Substitutions in a minibinder against a DNA specificity protein

The target is the type I restriction modification DNA specificity domain-containing protein from Gammaproteobacteria, and its sequence here is MVDNGVPYIQATHIKNGRVNFDDGYFVTKSWSNKKHKSILMAGDVLIVQTGAGTGDIGLVTEFEQGYNCHALIILQPMGEVIDGSYLSLILRSAYGQSVLYSIRTGGMHPHLNCSEVKFVKIPVPSLEEQRAIYDFVLKINDVYSRLMDVTTKQIALMQERRTALISAAVTGKIDLRGWTQPAEEAAE

The binder is an 88-residue minibinder, and its starting sequence is GPGVRIRTPEGESEYPLDEVPGAEAALEIIEERFPALRRINERLRRDADDDDDEEAAILYLAIIIFLSERFSPEELEALADALEAADD

Predicted starting complex, target first:
């Protein structure tokens, strides 16, 4: 067993639309070459085929190029028709997940059947439009993340102030008449 | 023509794609399956008086993809309800 061979991607590494190789196993280059059909290329989109994460989507980037994977469905974009970034987005959307869920089998051991995946219909506009859509999603995500960060800081500050006000009121030092406590109900 | 090659432990197959004329057609397909997203987009279009139809479709598609990645179908229904209740 080698400590620094080819990373071997498993279903547990598919997180938040990406491939996150943390605490994973390595395989030798020789073994990986024998399993060449599961070698990852940038732009590939991975689908978890079985288990609790069935239907989870991961985009392969240049950082994971040349890695190998265990028992994942690999969607390899061919030609200049679809961008892997767009494919991953549409499959992660409520639309894509709904269509993927409609072909799932097994209750305790859910499974996506390869013969059914090819019948999943996704809308494919021009490559230029696909790239523009992806760029807008990135911008929207950035704005949303900044808003959530600010909101989290405001909630923390309000909770700190509420605690101080409650402490003073309990000791009889401050009159709270006229104070509205919407944050107290939200915190509880 | 070529589309997507599907590789699995069981083998390989071809996945021919359903190309559409543009983002507006793509948006319609998604909205037909998810009426809550159509309701949300209709409200957004009402507020955006000067949008170009082609560029607007790209933006609206990006918005509903973003919303559908972050919110459950139930939350999307609630959002659509709230937006309609806020109409003048």
């Amino acid at each position: 067993m080698v400590d620094n061979g080819v990373p071997y991607i498993q279903a547990t590494h598919i997180k938040n639309g990406r491939v996150n190789f943390d605490d994973g196993y390595f395989v030798t280059k020789s073994w990986s070459n024998k399993k060449h059909k599961s070698i990852l290329m940038a732009g590939d989109v991975l689908i978890v085929q079985t288990g609790a994460g069935t239907g989870d989507i991961g985009l392969v980037t240049e950082f994971e190029q040349g890695y190998n994977c265990h028992a994942l469905i690999i969607l390899q974009p061919m030609g200049e028709v679809i961008d892997g970034s767009y494919l991953s987005l549409i499959l992660r959307s409520a639309y894509g997940q709904s269509v993927l869920y409609s072909i799932r089998t097994g209750g305790m051991h859910p499974h996506l059947n390869c013969s059914e995946v090819k019948f999943v219909k996704i809308p494919v506009p021009s490559l230029e439009e696909q790239r523009a859509i992806y760029d807008f999603v990135l911008k929207i995500n950035d704005v949303y993340s900044r808003l959530m960060d600010v909101t989290t800081k405001q909630i923390a500050l309000m909770q700190e102030r509420r605690t101080a006000l409650i402490s003073a009121a309990v000791t009889g030092k401050i009159d709270l008449r006229g104070w509205t406590q919407p944050a107290e109900e939200a915190a509880e | 023509g070529p589309g997507v090659r599907i590789r699995t432990p069981e083998g390989e197959s071809e996945y021919p794609l359903d190309e559409v004329p543009g983002a507006e057609a793509a948006l319609e397909i998604i909205e037909e399956r998810f009426p809550a997203l159509r309701r949300i987009n209709e409200r957004l279009r009402r507020d955006a008086d000067d949008d170009d139809d082609e560029e607007a479709a790209i933006l609206y598609l990006a918005i509903i993809i973003f919303l559908s990645e972050r919110f459950s179908p139930e939350e999307l229904e609630a959002l659509a309800d709230a937006l309609e209740a806020a109409d003048d």

Everything that follows, structures and effects on binding alike, is computed by a structure prediction model; nobody has measured whether any of these designs binds.

1. Following I to R at position 29 and R to M at position 70, how does the binder compare with the starting design, our first baseline? It is predicted to bind far worse, so both substitutions are dropped. I29, on the binder's first helix, packs against the target's Y95; R29 leaves that ring and rests on the target's P123. On the third helix, R70 hydrogen-bonds to the target's N141 and lies against its Y144, while M70 keeps only Y144. Placing a charge where a greasy side chain met an aromatic ring may be costly, but the pair cannot be separated here.

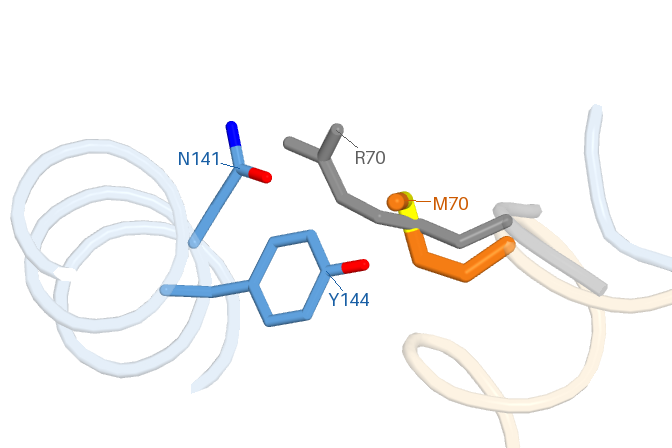
Close-up of R70M, with the old side chain in gray, the new one in orange and the target's N141 and Y144 in blue. The close-ups each come from a single predicted structure, whose polar contacts are dashed; the discussion ignores those that don't recur across predictions.

2. Does the variant with R to V at position 5 and A to G at position 23 lose affinity for the target? Yes, the model expects a large loss, and the baseline stays as it was. Position 5 lies on the binder's first strand, and V5 keeps what R5 had: backbone pairing with the target's Q76 and packing on its M78. Position 23 is on the first helix, where the backbone of A23 hydrogen-bonds to the target's E129; G23 only grazes that residue. Glycine makes a helix more flexible, which may contribute, though two changes were made at once.

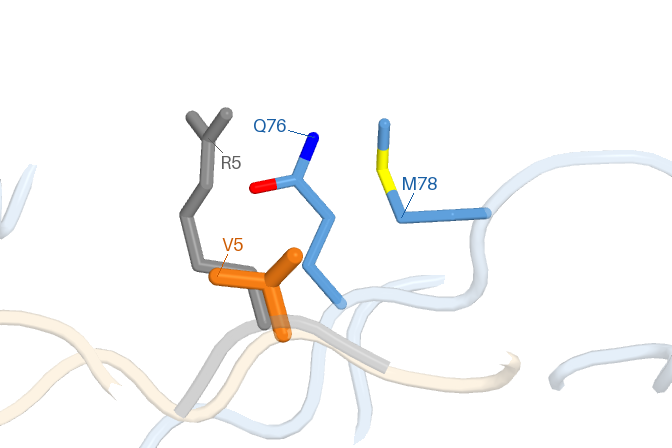
Close-up of R5V beside the target's Q76 and M78.

3. What does R to E at position 70 do to the binder's affinity for the target? Nothing meaningful, by prediction; the baseline stands. E70 still packs on the target's Y144 but gives up the hydrogen bond that R70 makes to the target's N141. Reversing the charge at this spot on the third helix costs little, so that hydrogen bond is probably not essential.

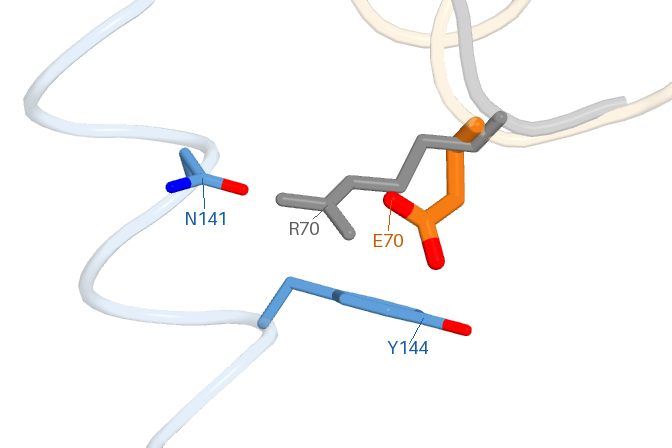
Close-up of R70E beside the target's N141 and Y144.

4. Claim: the variant with L to K at position 59 is a better binder than the baseline. Agree or disagree? Agree, it is predicted to bind better, and K59 is carried forward. Position 59 is on the third helix, where both L59 and K59 pack on the target's F136. The neighboring I58 meanwhile loses its own contact with F136. The contacts therefore don't explain the gain; they show only that lysine, with its long chain, can still cover the ring.

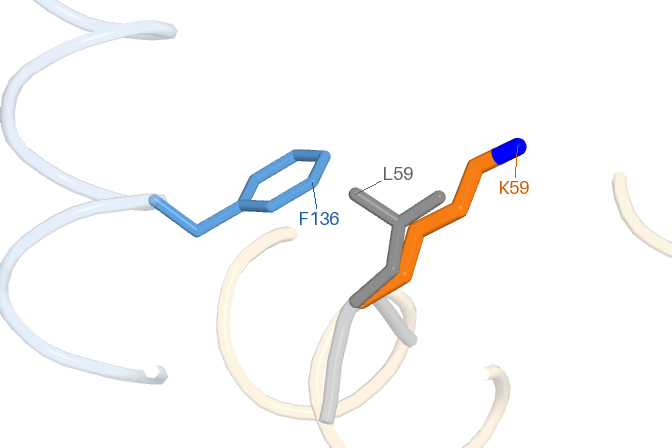
Close-up of L59K beside the target's F136.

5. Following A to R at position 23, with nothing else changed, how does the binder compare with the baseline? It is expected to bind far worse, and A23 is kept. In the baseline, the backbone of A23 hydrogen-bonds to the target's E129. With R23, the model cannot settle on a trustworthy placement for this part of the binder, so there are no new contacts to interpret. Opposite charges might have suggested an attraction between R23 and E129, but arginine is also far bulkier than alanine, and its size may be the problem.

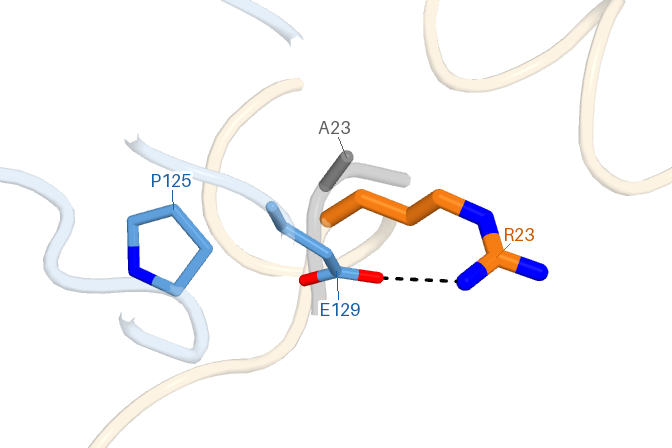
Close-up of A23R beside the target's P125 and E129.

6. Does the variant with P to D at position 9 and I to L at position 65 lose affinity for the target? No, it is predicted to gain affinity, and both substitutions join the baseline. Position 9 is in a loop at the edge of the interface: P9 lightly touches the target's L72, and D9 lightly touches its S38 and A71. On the third helix, I65 packs on the target's L89 and V137, while L65 packs on L89 and I90. Leucine stays greasy among greasy neighbors, which suits the site, but the improvement belongs to the pair.

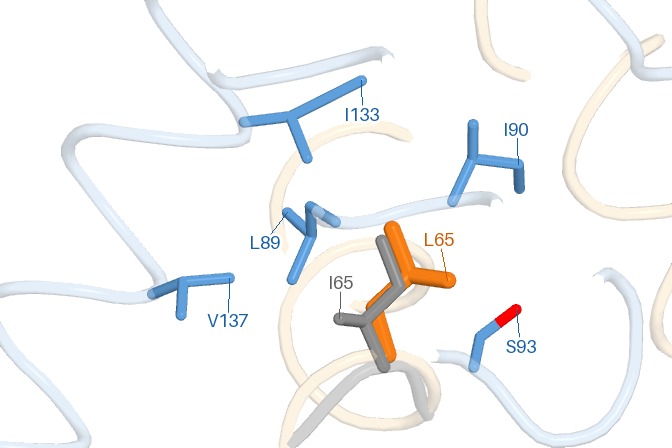
Close-up of I65L beside the target's L89, I90, S93, I133 and V137.

7. What does R to V at position 5, now on its own, do to the binder's affinity for the target? Affinity is predicted to hold steady, and R5 remains. V5 again keeps the backbone pairing with the target's Q76 and the packing on its M78. Since the strand pairs through its backbone, the side chain may matter less. This also casts suspicion on A23G for the large loss seen when the two were combined, although the baseline has changed since then.

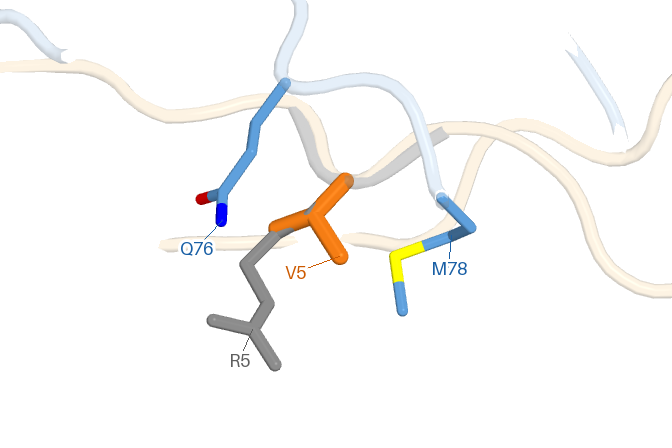
Close-up of R5V, tried alone, beside the target's Q76 and M78.

8. Claim: the variant with R to E at position 33 and E to D at position 84 is a better binder than the baseline. Agree or disagree? Disagree; it is predicted to be about equal, and the baseline is unchanged. R33, on the first helix, packs on the target's Y95 and hydrogen-bonds to its S98. E33 keeps the packing and loses the hydrogen bond. Position 84, on the last helix, has no lasting contact with the target before or after, and its charge is the same.

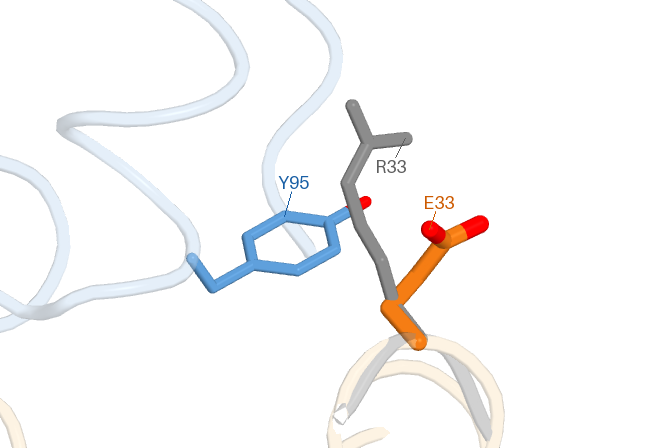
Close-up of R33E beside the target's Y95, with the old binder laid onto the new pose.

9. Following E to R at position 19 and I to L at position 64, how does the binder compare with the baseline? Its predicted binding is comparable, and neither substitution is kept. E19 sits in a loop and packs on the target's V81; R19 makes only slight contact with V81 and V124. Position 64, on the third helix, doesn't hold a contact with the target in either form. Nearby, the binder's D18 gains a salt bridge with the target's K121, yet no overall benefit is predicted.

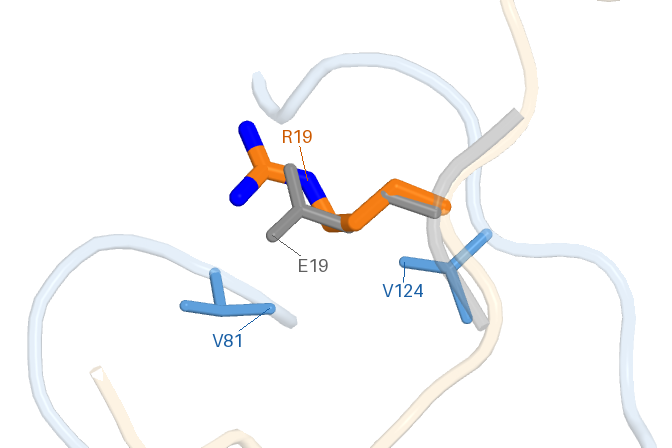
Close-up of E19R beside the target's V81 and V124.

10. Does the variant with E to R at position 69 lose affinity for the target? No, affinity is predicted to be preserved, though the baseline keeps E69. This third-helix residue forms a salt bridge with the target's R92. R69 puts two positive charges near each other instead, while still packing on R92 and gaining a hydrogen bond to the target's N141. The new bond may offset the repulsion.

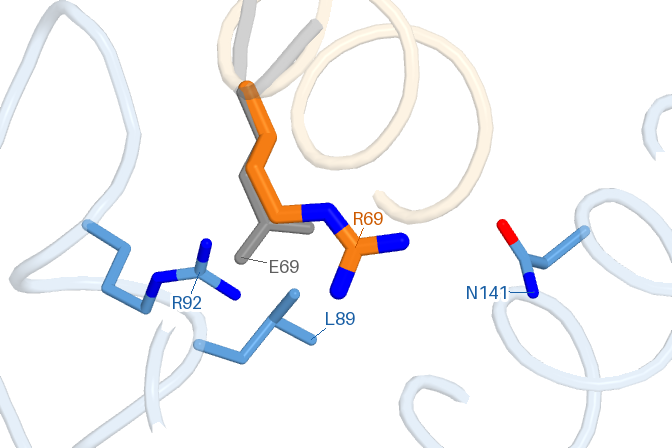
Close-up of E69R beside the target's L89, R92 and N141.

11. What does P to L at position 2 do to the binder's affinity for the target? Nothing meaningful is predicted, and P2 stays. Near the start of the chain, P2 just reaches the target's M78, whereas L2 packs on it properly. The binder's L17 also picks up the target's I122. More greasy contact at this edge doesn't translate into a predicted gain, and the contacts don't say why.

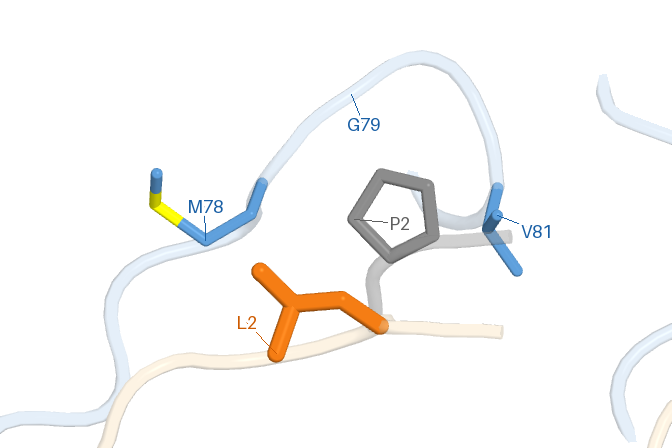
Close-up of P2L beside the target's M78, G79 and V81.

12. Claim: the variant with I to V at position 58 is a better binder than the baseline. Agree or disagree? Disagree; the prediction puts them about level, and I58 is retained. I58, on the third helix, packs on the target's A132 and I133. V58 packs on both and also on E129. Valine is slightly smaller but just as greasy, which probably explains why so little changes.

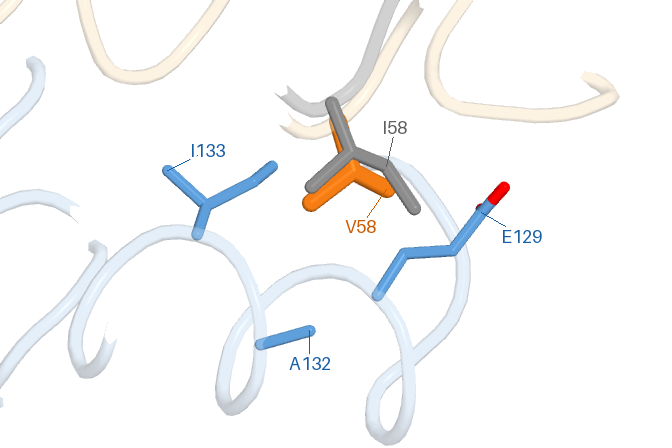
Close-up of I58V beside the target's E129, A132 and I133.

13. Following Y to W at position 15 and E to I at position 69, how does the binder compare with the baseline? It is predicted to bind better, and both substitutions are carried forward. Y15, on the second strand, packs on the target's L75, K118 and V120, and its side chain hydrogen-bonds to the backbone of V120. W15 keeps all of that and adds L87, V117 and I122. I69 gives up the salt bridge with the target's R92 but packs on L89, R92 and S93. Larger greasy surfaces plausibly help at both places, though the pair isn't split.

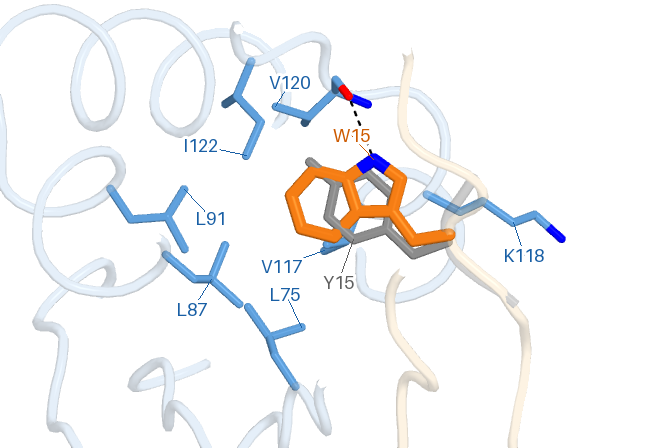
Close-up of Y15W beside the target's L75, L87, L91, V117, K118, V120 and I122.

14. Does the variant with R to W at position 7 and F to Y at position 66 lose affinity for the target? No, affinity is predicted to hold, and the baseline remains. R7, on the first strand, has a salt bridge with the target's D44 and hydrogen bonds to Q76 and to the backbone of K37 and I39. W7 loses these, keeps the backbone pairing with I74, and packs on K37 and I74. On the third helix, Y66 retains F66's packing on the target's I140, N141 and Y144 and adds V137 and a hydrogen bond to N141. Gains and losses may cancel.

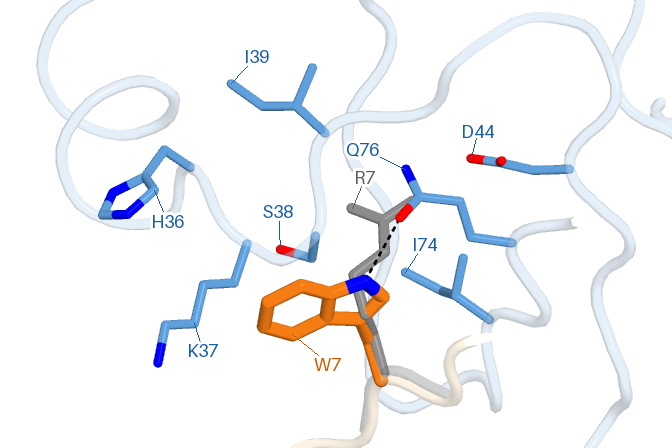
Close-up of R7W beside the target's H36, K37, S38, I39, D44, I74 and Q76.

15. What does R to N at position 33 do to the binder's affinity for the target? Nothing meaningful, according to the model, so R33 stays. N33 is shorter; it loses the hydrogen bond to the target's S98 and only skims Y95. As with E33, losing the S98 bond brings no predicted penalty.

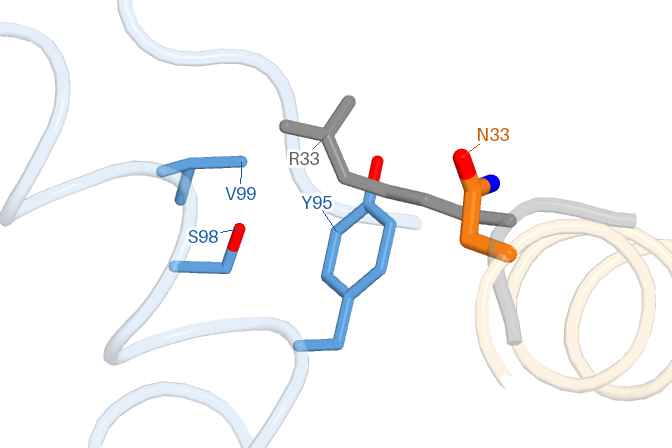
Close-up of R33N beside the target's Y95, S98 and V99.

The overall best is therefore the design carrying P9D, Y15W, L59K, I65L and E69I, which is predicted to bind far better than the starting design: GPGVRIRTDEGESEWPLDEVPGAEAALEIIEERFPALRRINERLRRDADDDDDEEAAIKYLAIILFLSIRFSPEELEALADALEAADD

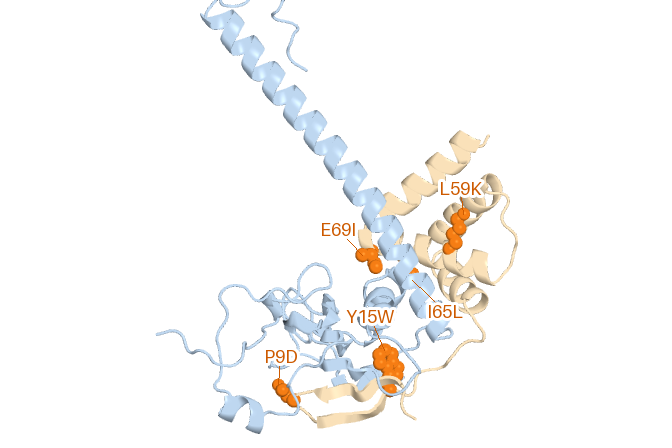
The whole final complex, with the target in pale blue, the binder in pale orange and the side chains that differ from the start as orange spheres.

So what does this target want from a binder? The predictions favor a first strand that pairs through its backbone with the target's I74, Q76 and M78; at positions 5 and 7 the side chain can vary. They favor a broad aromatic at position 15, over L75, L87, V117 and I122, and greasy side chains at 58 and 65 on the third helix. Isoleucine at 69 looks suitable too, although the gains at 15, 65 and 69 each came with a second substitution. Lysine at 59 was tested alone and is favored, for reasons the contacts leave open.

Position 23 deserves the most caution: keep the small alanine beside E129, since arginine alone is predicted to be very harmful and glycine did badly in company. Avoid a charge at position 29, facing Y95, though that evidence also comes from a pair. Finally, don't count on single polar contacts at the rim: at 33 and 70, losing a hydrogen bond is predicted to change little.